# Nanobody mutations at the PilZ interface

The target is the type IV pilus assembly protein PilZ.

Target sequence: MEPIKISFSLADRAALHNHYLPMVKGGGLFVPTKEALNFGDRVQVQVELLSEKQKAAVPGRVVWITPGGAIRSLAQGVGIQIIGEHQPRIQQYFEGLLGDNLLQAPPRACY

Starting nanobody, numbered sequentially like the target: EVQLVESGGGLVQAGGSLRLSCVASGITVSDSMLAWYRQPPGNERDWVATILGGVIDYADSVKGRFTVSRDNAKNTLYLQMNSLEPEDTATYYCWDFFDKIWGQGTLVTVSS

A model of the two together, with the target as the first chain:
Amino acid sequence: MEPIKISFSLADRAALHNHYLPMVKGGGLFVPTKEALNFGDRVQVQVELLSEKQKAAVPGRVVWITPGGAIRSLAQGVGIQIIGEHQPRIQQYFEGLLGDNLLQAPPRACY
Amino acid sequence: EVQLVESGGGLVQAGGSLRLSCVASGITVSDSMLAWYRQPPGNERDWVATILGGVIDYADSVKGRFTVSRDNAKNTLYLQMNSLEPEDTATYYCWDFFDKIWGQGTLVTVSS
């Protein structure tokens, strides 16, 4: 089954920090999107890190959905669990970019 | 210890084709997230394509003309470039996301 492709851009490592979900098993990403996605959907996330000039490919599964609407400034989007045989290497890649900030509970763009 | 070595660049006329190779050592190409980038003369590096597992994403400017593939027996990543245009003139690099290693690059020149 072919995964649904979604993409988003992050200006820098601070923006990555605000979208990275260290509490998700194996690491996760919050992806702002209006795509009609369902819990458990397989996705391929293209993550553009603008300051790094990098476009990474991240296989994932939808584990959280924030619906559309302006309720308490919540952004519409999905939480993605990183999955697949390369998950540990992808997790290490993102956590390496973030450094020690993973020890703190950062503000999230959508909570 | 991880190395990426690009080859296959050269001079080609517009409309022509060229296949670039990126030979890896210290990693297995099928287990890595790899990408092709290009740097036009006097410009910044631009993303061309990323491959991880069976999924490949392409920049809009190359879709339908460029194809990424792998040969696991030779531990090599390929970029097949068809319908080349002068705007494709650049030094082409392969990139390994997991080890944060660039290759040395191979120059492609497309003449009109």
């Amino acid at each position: 089954m072919e995964p649904i492709k979604i993409s988003f851009s992050l200006a820098d490592r601070a923006a990555l920090h605000n979208h990275y979900l260290p509490m998700v098993k194996g690491g996760g990403l919050f992806v702002p999107t209006k795509e009609a996605l369902n819990f458990g959907d397989r996705v391929q996330v293209q993550v553009e890190l603008l300051s790094e000039k990098q476009k990474a490919a991240v296989p994932g599964r939808v584990v959280w959905i924030t619906p559309g609407g302006a309720i308490r400034s919540l952004a519409q989007g999905v939480g993605i669990q990183i999955i697949g045989e390369h998950q540990p290497r992808i997790q290490q890649y993102f956590e390496g970019l973030l450094g020690d900030n993973l020890l703190q509970a950062p503000p999230r763009a959508c909570y | 210890e991880v190395q990426l070595v690009e080859s296959g660049g050269g001079l080609v006329q517009a409309g022509g084709s060229l296949r670039l190779s990126c030979v890896a050592s210290g990693i297995t190409v099928s287990d890595s997230m790899l990408a092709w980038y290009r740097q036009p003369p006097g410009n910044e590096r631009d993303w061309v394509a990323t491959i991880l597992g069976g999924v490949i994403d392409y920049a809009d400017s190359v879709k339908g003309r460029f194809t990424v593939s792998r040969d696991n027996a030779k531990n090599t990543l390929y970029l097949q470039m068809n319908s080349l245009e002068p705007e494709d003139t650049a030094t082409y690099y392969c990139w390994d996301f997991f080890d944060k290693i660039w290759g040395q690059g191979t120059l492609v020149t497309v003449s009109s």

All structures and binding outcomes here are computed predictions rather than measurements.

## The CDR loops against the target's strands and helix

The first step is S30N/L52R/F98Y. Binder S30 grazes target H86, L52 rests against target A57, P59 and H86, and F98 meets target R89 and I90. The variant ranks far worse than the starting parent sequence and has no reliable placement. A charged arginine may suit the partly nonpolar patch poorly, but its effect is not isolated.

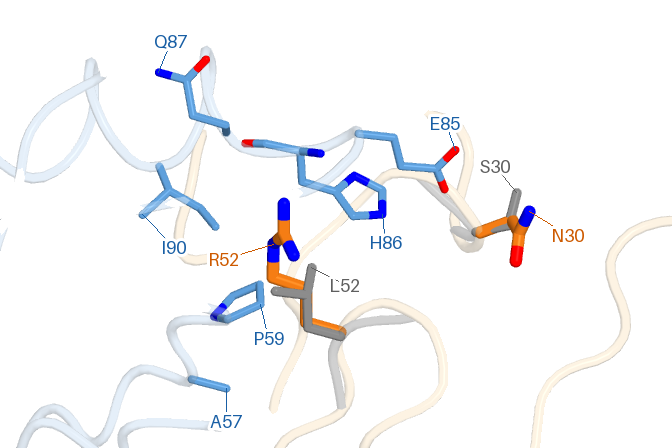
L52R/S30N overlaid on the parent pose, with old side chains gray, new ones orange, and target A57, P59, E85, H86, Q87 and I90 blue. In every panel, a dashed line is a polar contact in that particular model; only those that persist from model to model count as bonds in the text.

Next comes G53R/F97Y/D99E. Binder G53 lies at the edge of target H86, F97 covers target Q54, K55, A56 and Y93, and D99 forms a salt bridge with target R89. The modelled interface deteriorates sharply, leaving the pose uncertain. All three side chains grow, so crowding is plausible.

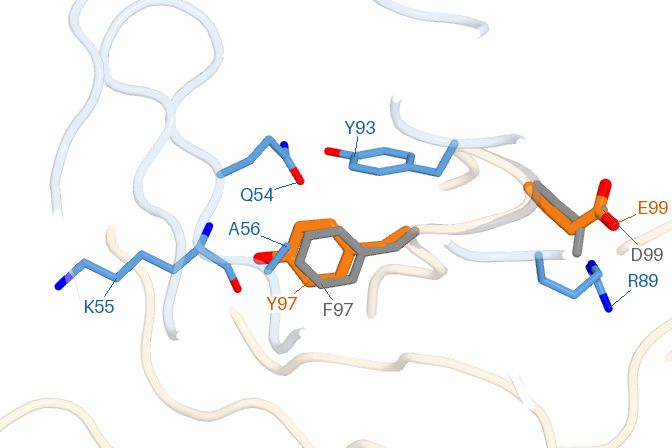
F97Y/D99E overlaid beside target Q54, K55, A56, R89 and Y93.

S30W/D31T/K100G again replaces binder S30, along with D31, whose backbone hydrogen-bonds to target H86, and K100, which leans on target Y93. It ranks far worse, with no dependable binding geometry. Added bulk in CDR1 or lost packing in CDR3 could contribute.

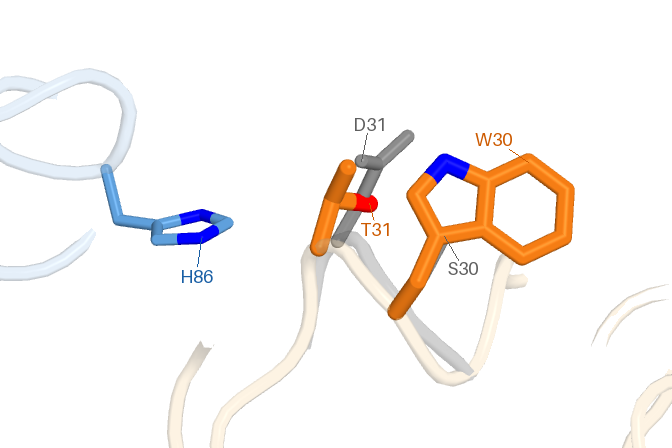
D31T/S30W on the parent pose, next to target H86.

W95E/F97W/D99W reworks CDR3, where W95 touches and hydrogen-bonds to target Q54, F97 spans strand and helix, and D99 pairs with target R89. A large deterioration follows, and the new contacts cannot be read. The introduced tryptophans may not fit, and one removes a salt-bridge partner.

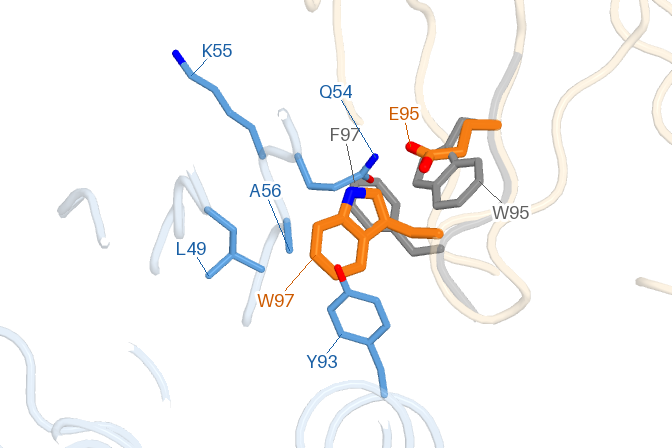
F97W/W95E overlaid among target L49, Q54, K55, A56 and Y93.

M33Q alters the CDR1 methionine lying against target A56 and A57. This step ranks worse, and its pose is unresolved. Glutamine is similar in length, which suggests that its polar amide is a poor partner for the alanine methyl groups.

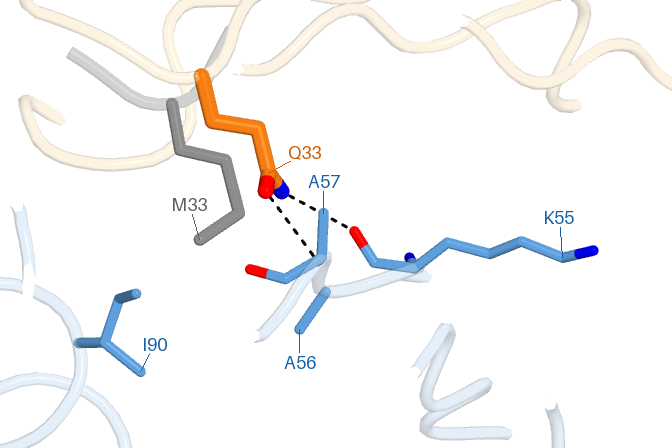
M33Q with target K55, A56, A57 and I90.

F97M alone replaces the binder ring that meets target Q54, K55, A56 and Y93. The modelled interface deteriorates greatly, without a trustworthy pose. A flexible, unbranched methionine may fill this space poorly despite being hydrophobic.

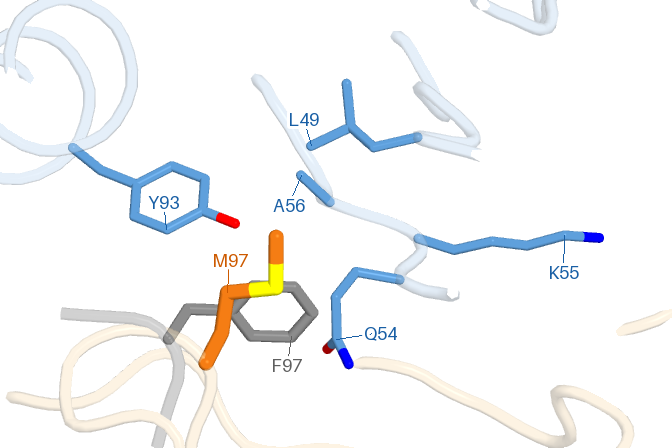
F97M with target L49, Q54, K55, A56 and Y93.

In CDR2, G53F/V55P changes the glycine skimming target H86 and the valine resting on target Q44. The pair ranks far worse and cannot be placed reliably. Losing glycine and gaining proline both restrict the backbone, so the loop may be distorted.

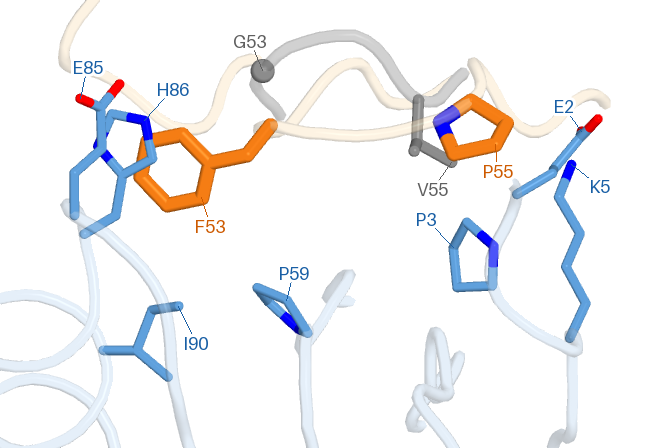
G53F/V55P overlaid near target E2, P3, K5, P59, E85, H86 and I90.

## Around target E85, H86 and the neighbouring surface

D31E lengthens a binder acid that sits near the like-charged target E85 and hydrogen-bonds through its backbone to target H86. The ranking is about unchanged, and the parent sequence stays. E31 only brushes target H86 and R89, suggesting that the hydrogen bond is dispensable.

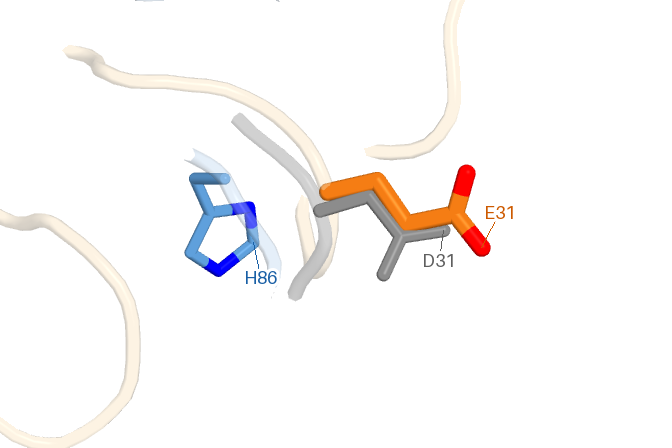
D31E beside target H86.

L52I/F97L/F98H changes three hydrophobic binder residues: L52 on target A57, P59 and H86, F97 on target Q54 through A56 and Y93, and F98 on target R89 and I90. The result ranks far worse, with an uncertain pose. Reshaping so much packing together may spoil the fit, though no single mutation can be blamed.

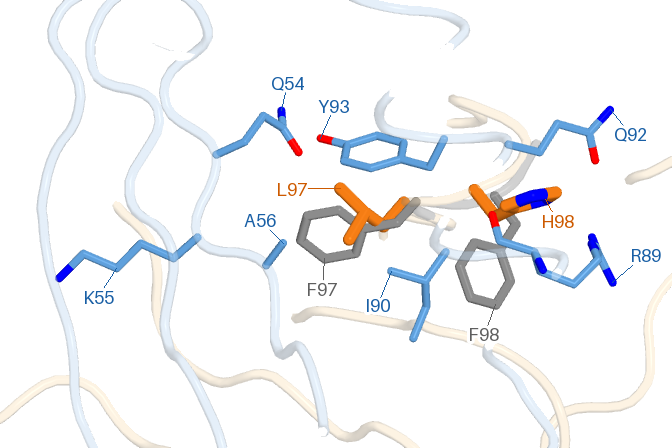
F97L/F98H overlaid against target Q54, K55, A56, R89, I90, Q92 and Y93.

M33F returns to the binder methionine over target A56 and A57. Here the modelled interface deteriorates severely, and no clear placement emerges. Taken with M33Q, this suggests that the site needs a side chain that is both nonpolar and slender.

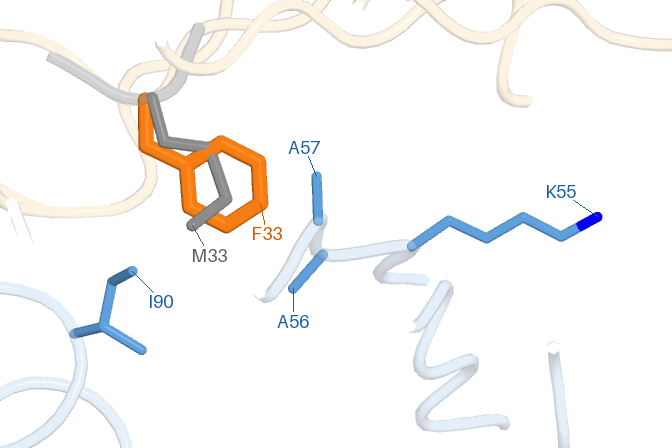
M33F on the parent pose, with target K55, A56, A57 and I90.

S30R replaces the binder serine at the fringe of target H86. It ranks about level with the parent sequence and is not kept. The arginine makes only glancing contact with target E85 and H86, probably too peripheral for its charge to help.

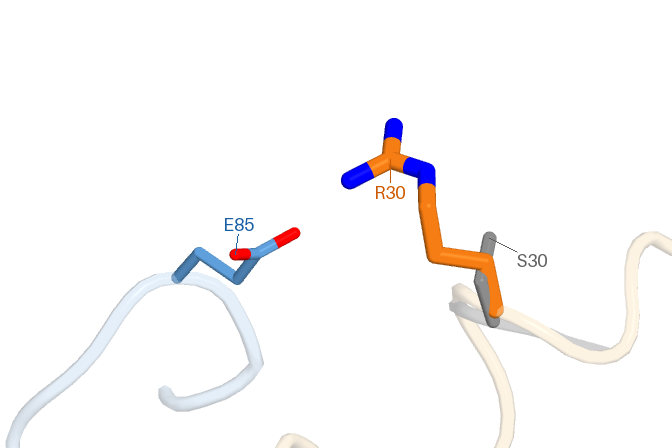
S30R near target E85.

## CDR2 and CDR3 on the flanks of the strand

D57S/K100D alters binder D57, salt-bridged to target K5, and K100, which lies along target Y93. The variant ranks far worse and lacks a credible pose. Serine cannot keep the ion pair and aspartate offers less packing surface than lysine, so either could be responsible.

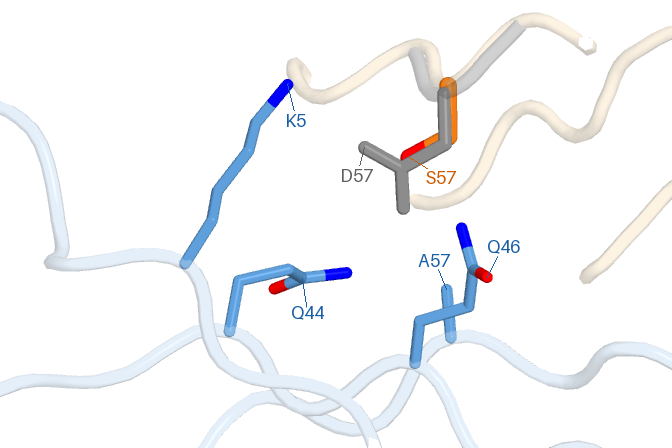
D57S overlaid beside target K5, Q44, Q46 and A57.

D31Q/F98I changes the binder acid beside target E85 and H86 and the ring against target R89 and I90. The modelled interface deteriorates markedly, leaving the contacts undefined. Since D31E is tolerated, losing the ring is the likelier cause, although this step does not separate the two.

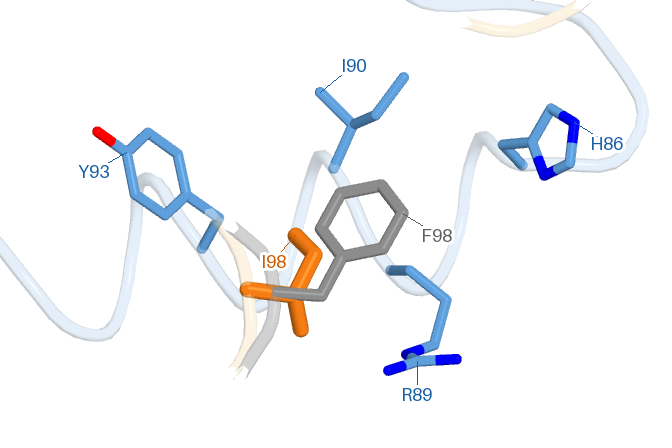
F98I overlaid against target H86, R89, I90 and Y93.

D57M/K100R revisits the binder's salt bridge to target K5 and its lysine contact with target Y93. This variant ranks better and becomes the parent sequence. M57 lies across target Q46, A56 and A57, R100 just reaches target G96, and binder Y37 gains packing against target K53. Nonpolar contact with the strands may outweigh the lost salt bridge, but neither mutation is tested alone.

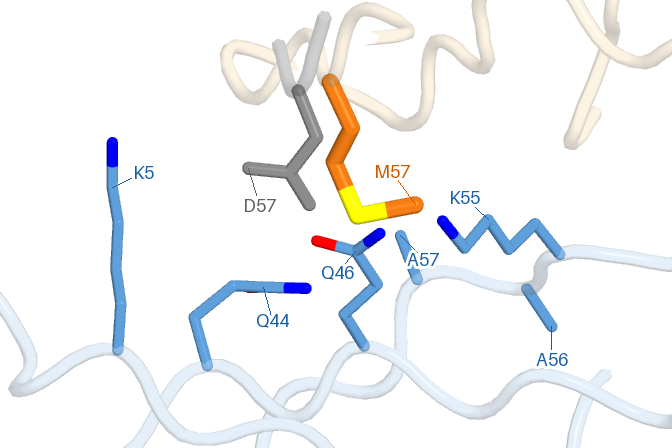
D57M with target K5, Q44, Q46, K55, A56 and A57.

On this new parent, M33Y/L52E/F98M replaces the binder methionine on target A56, the leucine on target A57, P59 and H86, and the phenylalanine on target R89 and I90. It ranks far worse, with no settled pose. A ring at position 33 echoes M33F, and a charge at 52 echoes L52R, so several penalties may combine.

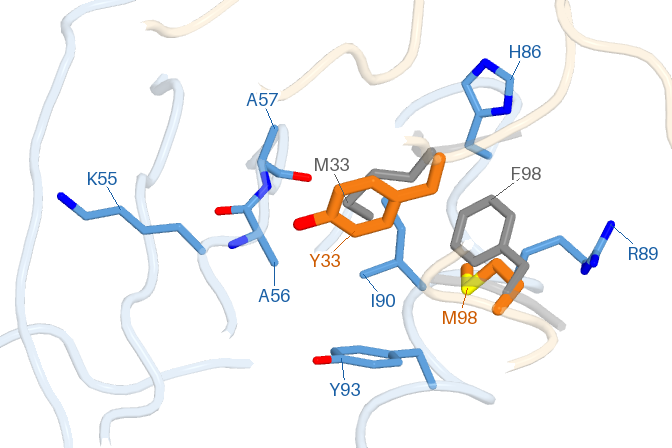
M33Y/F98M overlaid near target K55, A56, A57, H86, R89, I90 and Y93.

L52F changes only the binder leucine touching target A57, P59 and H86. The modelled interface deteriorates steeply, and the placement becomes unreliable. Both residues are hydrophobic, which points to size or shape as the problem.

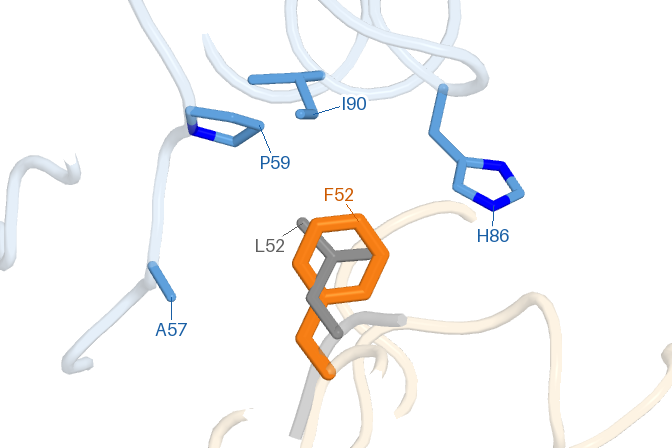
L52F with target A57, P59, H86 and I90.

V55I adds a carbon to the binder side chain resting on target Q44. The modelled interface improves, and the mutation joins the parent sequence. I55 keeps that contact and also reaches target P59, probably extending the nonpolar packing while preserving valine's branched shape.

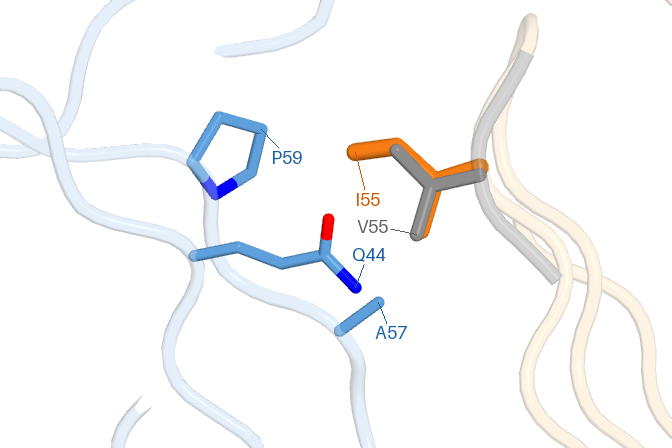
V55I with target Q44, A57 and P59.

S30R/W95Q/F97L changes the binder serine grazing target H86, the tryptophan that touches and hydrogen-bonds to target Q54, and the ring over target Q54 through A56 and Y93. The combination ranks better and is carried forward. R30 stays marginal beside target H86, Q95 hydrogen-bonds to the backbone of target K53, and binder L97 contacts target Q54 and A56. Binder L52 trades target A57 and P59 for I90, while R100 gains contact with target L97. F97L also appears in an earlier, far worse variant, so its effect may depend on its neighbours. The new hydrogen bond may help, but no mutation earns sole credit.

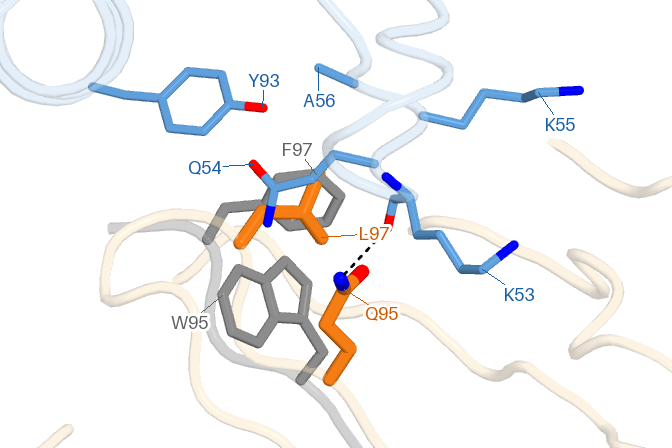
F97L/W95Q with target K53, Q54, K55, A56 and Y93.

## The whole interface

The best design carries S30R/V55I/D57M/W95Q/F97L/K100R. It ranks far better than the start, and its interface is predicted with confidence.

Final sequence: EVQLVESGGGLVQAGGSLRLSCVASGITVRDSMLAWYRQPPGNERDWVATILGGIIMYADSVKGRFTVSRDNAKNTLYLQMNSLEPEDTATYYCQDLFDRIWGQGTLVTVSS

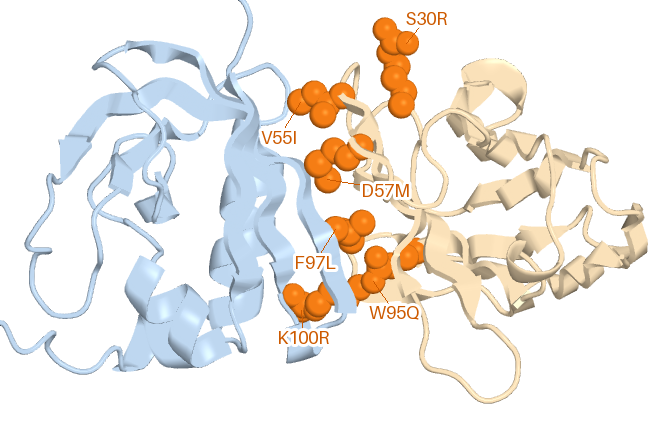
The final complex, with the target pale blue, the binder pale orange and side chains that differ from the start as orange spheres.

The predictions favor a binder that combines hydrogen bonds to the target's K53 to A57 strand with closely fitted nonpolar packing. Binder Y37 and Q95 bond to the backbone of target K53, and T50 to that of target K55. Binder E44 pairs with the charge of target K53, while W47 covers target Q46 and K55. Of these, only position 95 is varied.

Around the strand, medium-sized hydrophobic side chains are favored: binder M33 on target A56, I55 on target Q44 and P59, M57 on target Q46, K55 and A57, and binder L97, in the company of Q95, on target Q54 and A56. Toward the helix, the preferred design keeps L52 against target H86 and I90, aromatic F98 against target R89, I90 and Y93, and acidic D99 paired with target R89.

Binder positions 30 and 31 tolerate the single mutations tried, and like charges remain between binder D31 and target E85 and between binder R100 and target R13. The predictions disfavor glutamine or phenylalanine at binder position 33, phenylalanine at 52 and methionine at 97. With less certainty, because the mutations come in groups, they also argue against charge at 52, bulk at 53, proline at 55 and replacing F98.